A leucine on one helix of a Thiorhodovibrio response regulator offers a hydrophobic foothold between acidic neighbors. This protein, described as having a CheY-like receiver domain and a winged-helix DNA-binding domain, is our target, and the binder is a nanobody. All structures and binding outcomes here are computed, and none comes from an assay.

Target sequence: MHILIVDDDPLAAELSAAILQAAGYQTLVAEQALDALEQLEANPDLDVVVSDMHMPLMNGIEFFAEVRERGYPCRFILLTGDAPEELQTQQPGLDACLLKDFSLEHSLPRLVAELTASRHEA

Starting nanobody: QVQLQESGGGLVQAGDSLRLSCAASGRIRRINAMGWFRQAPGKEREFVAASSGTAIYADSVKGRFTISRNNAKNTVYLQMNSLKPEDTAVYYCVASIQPDDDDDDLNYFIAYWGQGTQVTVSS

The two are predicted to dock like this:
């Protein structure tokens, strides 16, 4: 199972990748939404997208809309520095929103495991 | 206004050690992480190490480099042991920082970069 990380902050991208790799996931990194769309097209085994909200040109909500318009069924997690519950309410199609803070080391891998556990149930 | 101040680069021989320092100063509300990237001539910039809740290293430096922090001074250190000629690069301090802005703005972190410090390892 592969996770696509989308974040224009290269230190934040490396931290998210390292957090998920330590939990046993394989990761790919895209620094902008357009590169992320190319990776989704090239890699049909990308099951989860973890995207930052604040990105230039195409922000995380616009990117989510494009992912769904193109028909990609991946789980979509949005990372935000502000009010994740309000953002989730405004965007009910998102699989989750997480606050981008020190707790991400624990919250992100837990959430990915929860979202992908339903795929392993028989 | 946030600034990163680096120190510790230089010219050394293979097998030698160097210690880089980077201090963040200015209007800082929170620091998410501090770390190091490097760029050799003609190559893309690459990740070296980061410190946040834990220490994270690129495979090429594991066991030779150690990252540490002094949170009271907002300073990160990179201890580089057993240096090799392929470690020659400009080393950039980077920090993911929430600035303390007068506008009571959004809760977001911004990447700040140092000017870079040259490390040259001769054989």

Numbering runs sequentially along each chain, without an antibody scheme. In the starting model, the nanobody's A33, F37 and V94 gather around that leucine, target L11. Its framework residues F37 and W113 rest on target P10, and F37 and F47 on target E14. From CDR2, S52 and I56 cover target L15, I56 reaches target A18, and T54 meets target E105. Each mutant is made from the best design so far, called the parent, and is compared with it.

The binder bearing V94E+F109W is predicted to engage the target more tightly than the starting design does. At the base of CDR3, E94 keeps the valine's contact with target L11 and adds a hydrogen bond to its backbone, despite lying near the like charge of target D9. Further along the loop, F109 only grazes target D9 and K100, whereas W109 settles against target G81 and K100. Either mutation could supply the gain, and both enter the parent.

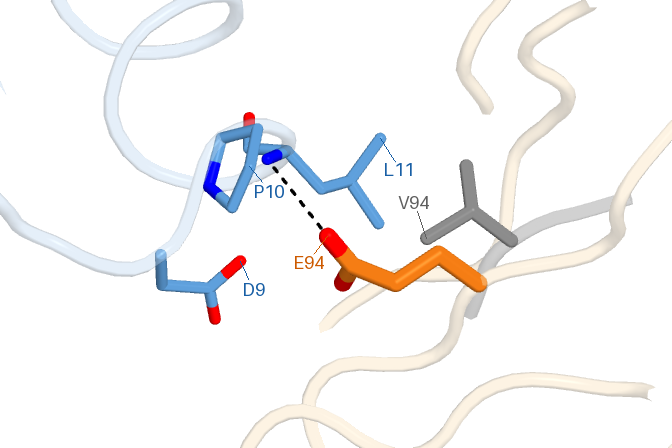
V94E beside target D9, P10 and L11, with the old side chain gray, the new one orange and target residues blue. These views use one predicted model apiece and draw its polar contacts as dashes; only those that persist from model to model count as bonds in the text.

I31E, applied to this parent, yields a far looser binder in the model. I31 in CDR1 only brushes target F102, and with glutamate there, no reliable complex emerges. A charge may be unwelcome beside that aromatic ring and the acidic target D101, though so light a contact hardly explains so large a loss.

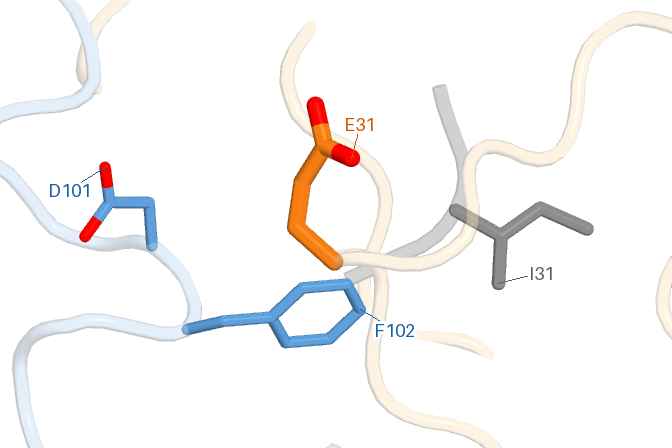
I31E near target D101 and F102, with the mutant overlaid on the parent's pose.

With E94Y, predicted binding drops sharply. The parent's glutamate hydrogen-bonds to the backbone of target L11, while the tyrosine mutant has no dependable placement. Tyrosine removes the charge near target D9, but its rigid ring probably cannot fit the space or reproduce that bond.

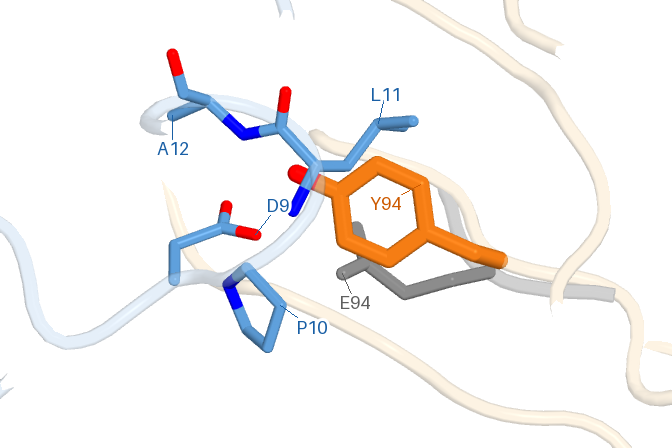
E94Y superimposed on the parent's pose, with target D9, P10, L11 and A12.

The W109R mutant is expected to hold the target less tightly than the parent does. Arginine makes a hydrogen bond to the backbone of target K100 but gives up the tryptophan's packing against target G81 and K100. The inference is that nonpolar contact is worth more here, and a positive charge beside a lysine may add to the cost.

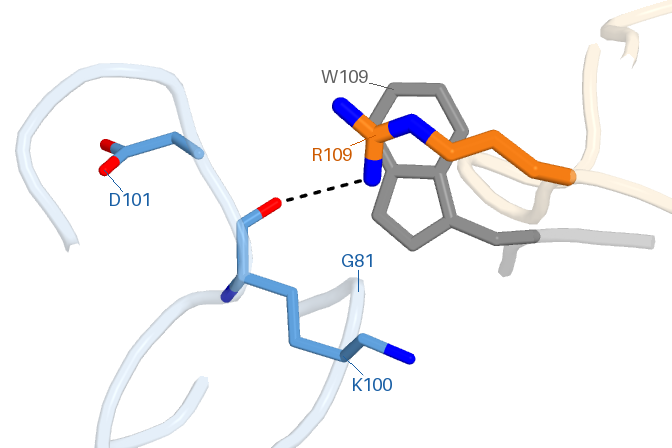
W109R with target G81, K100 and D101.

G53D+Y108D yields a binder that is computed to be about equivalent to the parent. In CDR2, G53 barely reaches target F102 and E105, and D53 puts a negative charge close to that glutamate. In CDR3, D108 stays against target H54, as the tyrosine does, and adds a hydrogen bond to it. A penalty and a gain may cancel, or both may be small. Neither mutation is kept.

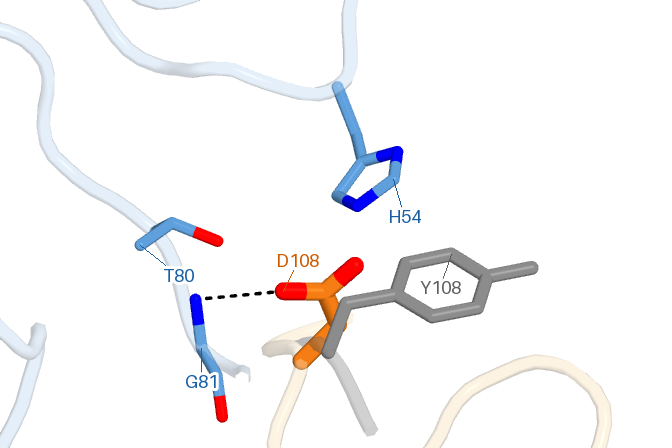
Y108D with target H54, T80 and G81.

On trying N32D+E94D, modelled binding falls steeply, and the nanobody finds no convincing position. N32 in CDR1 lies lightly against target D101 and F102, so aspartate would bring acid next to acid. D94 keeps the glutamate's charge but is one carbon shorter, perhaps too short to reach the backbone of target L11. The pair does not tell us which change does the damage.

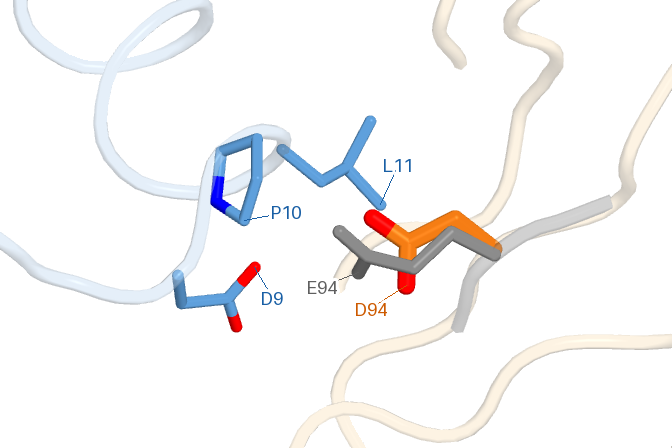
E94D near target D9, P10 and L11, with the mutant placed on the parent's pose.

The binder carrying G35W+S96P is predicted to engage the target far more weakly than the parent, with no trustworthy complex to inspect. G35 just touches target L11, and tryptophan there would need much more room. S96 in CDR3 hydrogen-bonds to target D9, whereas proline has no hydroxyl and constrains the backbone. Either change could plausibly upset the interface.

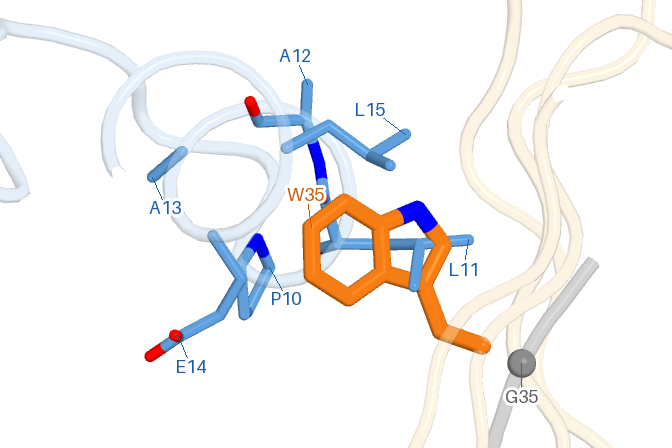
G35W overlaid on the parent's pose, beside target P10 through L15.

Introducing T54S+L106I gives a tighter binder, according to the model. T54 simply leans on target E105, while S54 forms a hydrogen bond with it. Losing the methyl group may free the hydroxyl to face the carboxylate. Neither leucine nor isoleucine at CDR3 position 106 makes a lasting target contact, so serine offers the more visible explanation, although an indirect effect on the loop remains possible. Both mutations are carried forward.

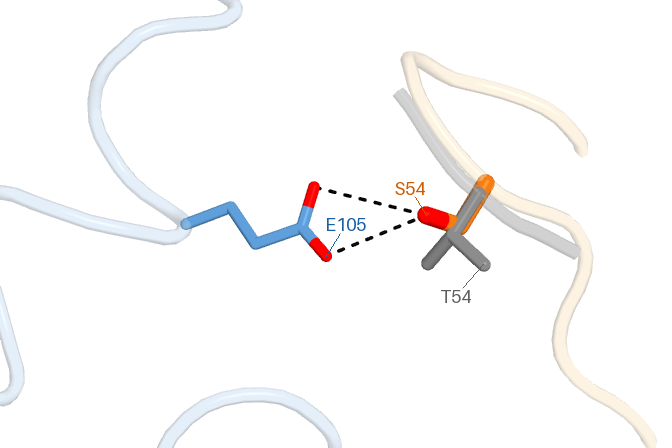
T54S and target E105.

With E94R, computed binding falls a long way. Charge alone would recommend this mutation, since it replaces an acid near target D9 with a base, yet the mutant cannot be placed with confidence. Arginine is long and cannot accept a hydrogen bond as glutamate does. Fit and the bond to the backbone of target L11 seem to matter more than pairing charges.

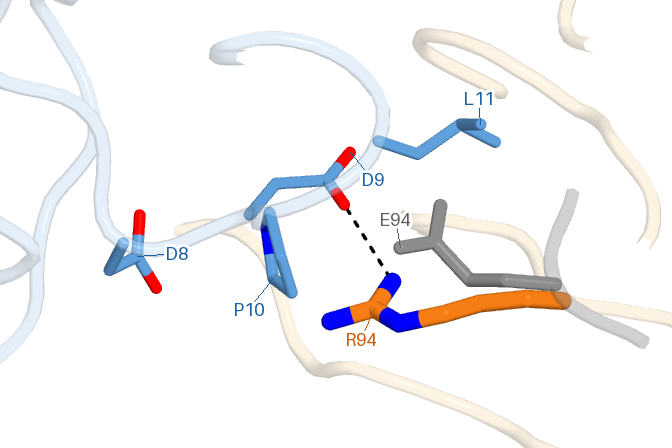
E94R with target D8, D9, P10 and L11.

The A33I mutant is predicted to grip the target more tightly than the parent does. In CDR1, alanine reaches only target L11, while isoleucine spreads across target L11, A12 and L15. The binder's F47 also gains contact with target L11. A larger aliphatic side chain apparently fills spare room against the nonpolar face of this helix, and I33 joins the parent.

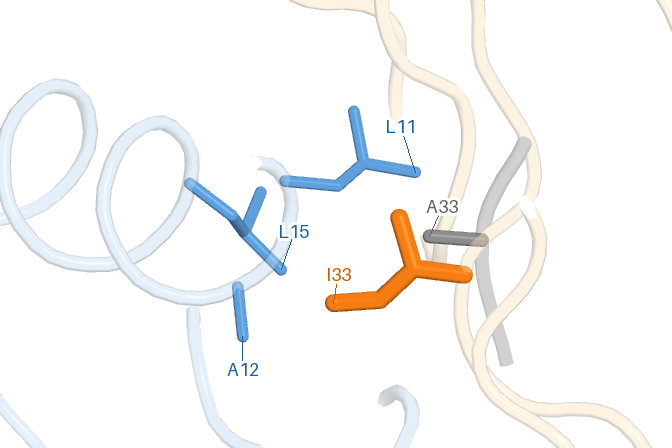
A33I against target L11, A12 and L15.

I33T+N107D, applied next, yields a looser binder in the prediction. T33 still touches target L11 and L15 but loses target A12, and it brings a hydroxyl into a hydrophobic patch. In CDR3, D107 keeps the asparagine's contact with target D82 and adds a backbone-to-backbone hydrogen bond, but also sets two acids side by side. Poorer packing, repulsion or both may outweigh the new bond.

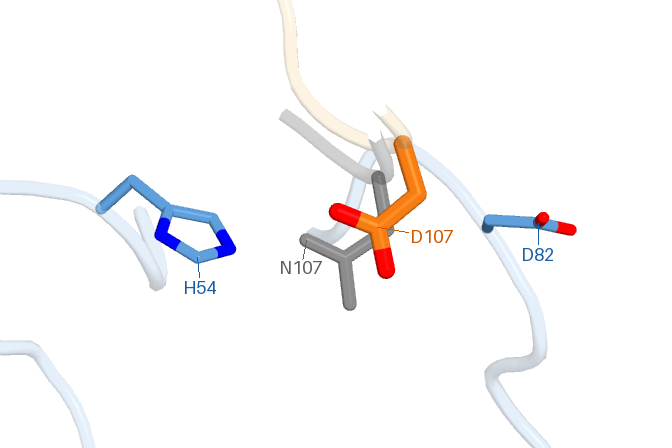
N107D with target H54 and D82.

When G53D is tried alone, predicted binding drops heavily. The glycine's faint contacts with target F102 and E105 give way to a complex too uncertain to interpret. Repulsion from target E105 is a candidate, but the same aspartate is tolerated alongside Y108D in an earlier parent. That partner may compensate, or the mutations adopted since may leave less room to adjust, so the cost appears to depend on context.

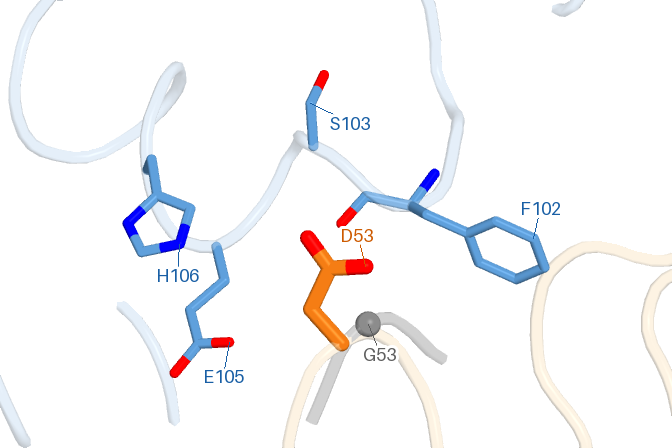
G53D near target F102, S103, E105 and H106.

The binder bearing A50W is expected to engage the target much less tightly than the parent does. A50, at the start of CDR2, already sits against target L11, and the tryptophan mutant has no well-defined binding position. A bulky ring probably overfills this spot. A hydrophobic surface rewards added size only where there is space for it.

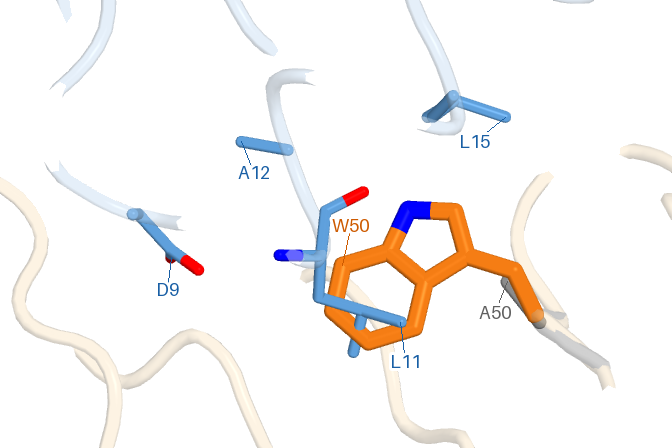
A50W laid over the parent's pose, with target D9, L11, A12 and L15.

S96R produces a far weaker binder in the model. Serine hydrogen-bonds to target D9, and although arginine could in principle form a salt bridge there, no credible complex results. The likely reason is reach: where a short serine already meets its partner, a long side chain may have nowhere to go.

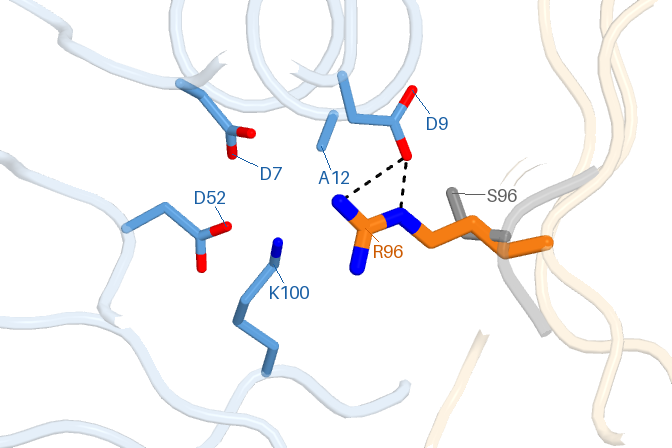
S96R with target D7, D9, A12, D52 and K100.

With E94V+Y108F, modelled binding declines sharply, and the nanobody adopts a different pose. The restored valine touches target L11 but lacks the glutamate's hydrogen bond to its backbone. F108 has no persistent target contact, whereas Y108 rests on target H54. Each mutation removes a polar group that may help orient the binder, but their shares of the loss cannot be separated.

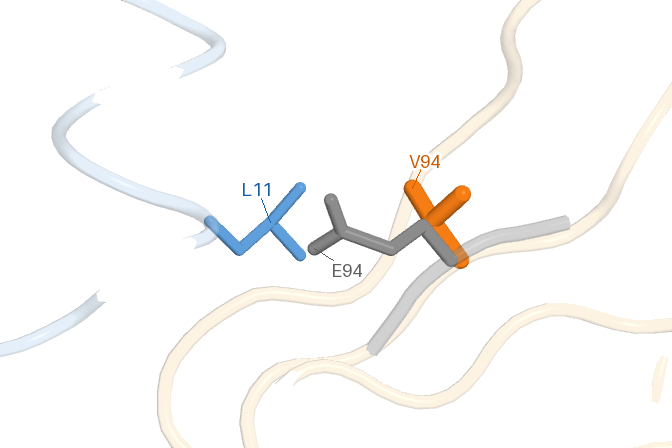
E94V and target L11, with the parent overlaid on the mutant's new pose.

The S96K+A111Y mutant is predicted to bind far less tightly than the parent, and its placement is unresolved. Both CDR3 positions face target D9, with S96 hydrogen-bonding to it and A111 lying against it. Lysine and tyrosine add considerable bulk around this one aspartate. Crowding would agree with the S96R result, though either mutation could be responsible.

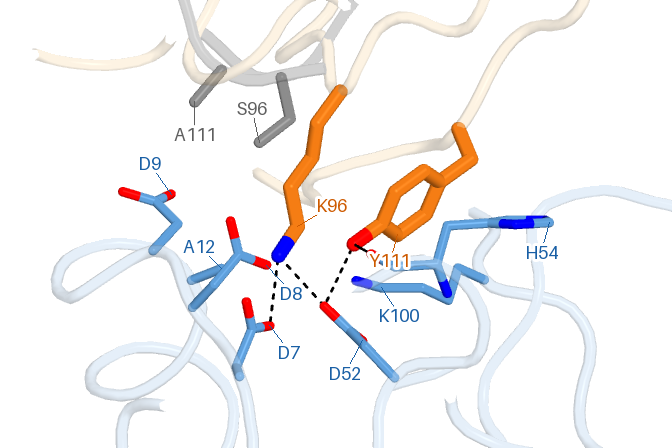
S96K+A111Y with target D7, D8, D9, A12, D52, H54 and K100.

W109L, applied to the parent, yields a tighter predicted binder. In this parent, tryptophan both lies against target K100 and hydrogen-bonds to its backbone, and leucine keeps only the packing. Meanwhile the binder's R30 gains a hydrogen bond to the backbone of target K100, and its N107 gains a backbone-to-backbone bond with target D82. The smaller side chain may let the loops settle closer while preserving the nonpolar contact that arginine lacks. L109 is kept.

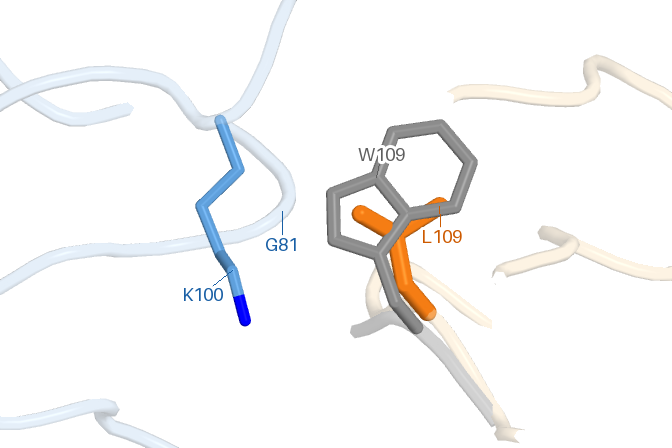
W109L with target G81 and K100.

On trying S96R in this updated parent, computed binding again drops steeply. The serine's hydrogen bond to target D9 is removed, and once more the model offers no reliable complex. The same result in two backgrounds strengthens the inference that this position needs a small side chain.

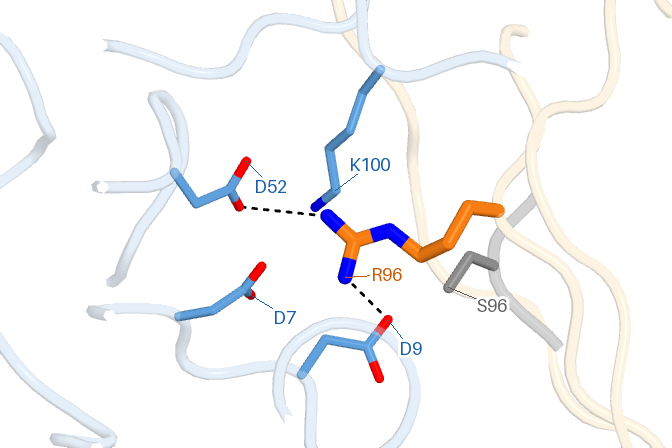
S96R beside target D7, D9, D52 and K100.

The best design overall is therefore the parent containing L109. Relative to the start it carries A33I+T54S+V94E+L106I+F109L, and it is predicted to bind far better, with a confidently modelled interface.

Final nanobody: QVQLQESGGGLVQAGDSLRLSCAASGRIRRINIMGWFRQAPGKEREFVAASSGSAIYADSVKGRFTISRNNAKNTVYLQMNSLKPEDTAVYYCEASIQPDDDDDDINYLIAYWGQGTQVTVSS

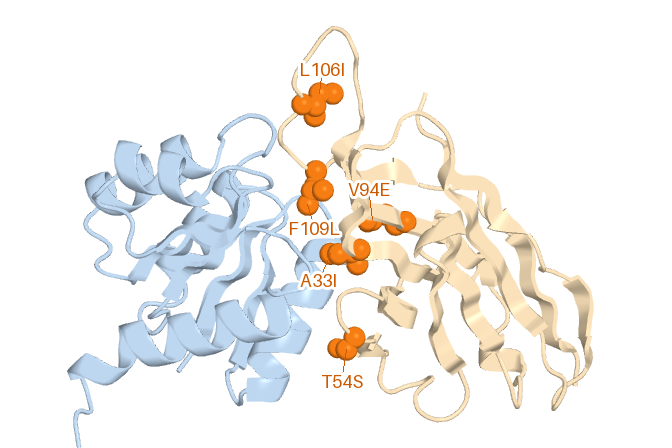
The whole final complex, with the target pale blue, the binder pale orange and side chains that differ from the start as orange spheres.

What the predictions favor for this target is first a close hydrophobic fit around its L11. Binder I33 covers target L11, A12 and L15, supported by F37, F47 and a small A50, while I56 and W113 cover the ends of the patch at target A18 and P10. Polar groups then need the proper reach: glutamate at binder position 94 for the backbone of target L11, serine at 96 for target D9, and serine at 54 for target E105, although that last mutation is only tested in a pair. At target K100, the models prefer a medium-sized nonpolar residue at binder position 109, with R30 bonding to the nearby target backbone. Both Y108 and D108 maintain contact with target H54.

The predictions argue against large rings at binder positions 50 and 94 and, less directly, at 35 and 111. They also disfavor a charge at 31, arginine at 109 and, depending on context, aspartate at 53. Long basic side chains at 94 or 96 fare poorly despite the neighboring target D9, which suggests that this site rewards shape and well-placed hydrogen bonds more than opposite charge.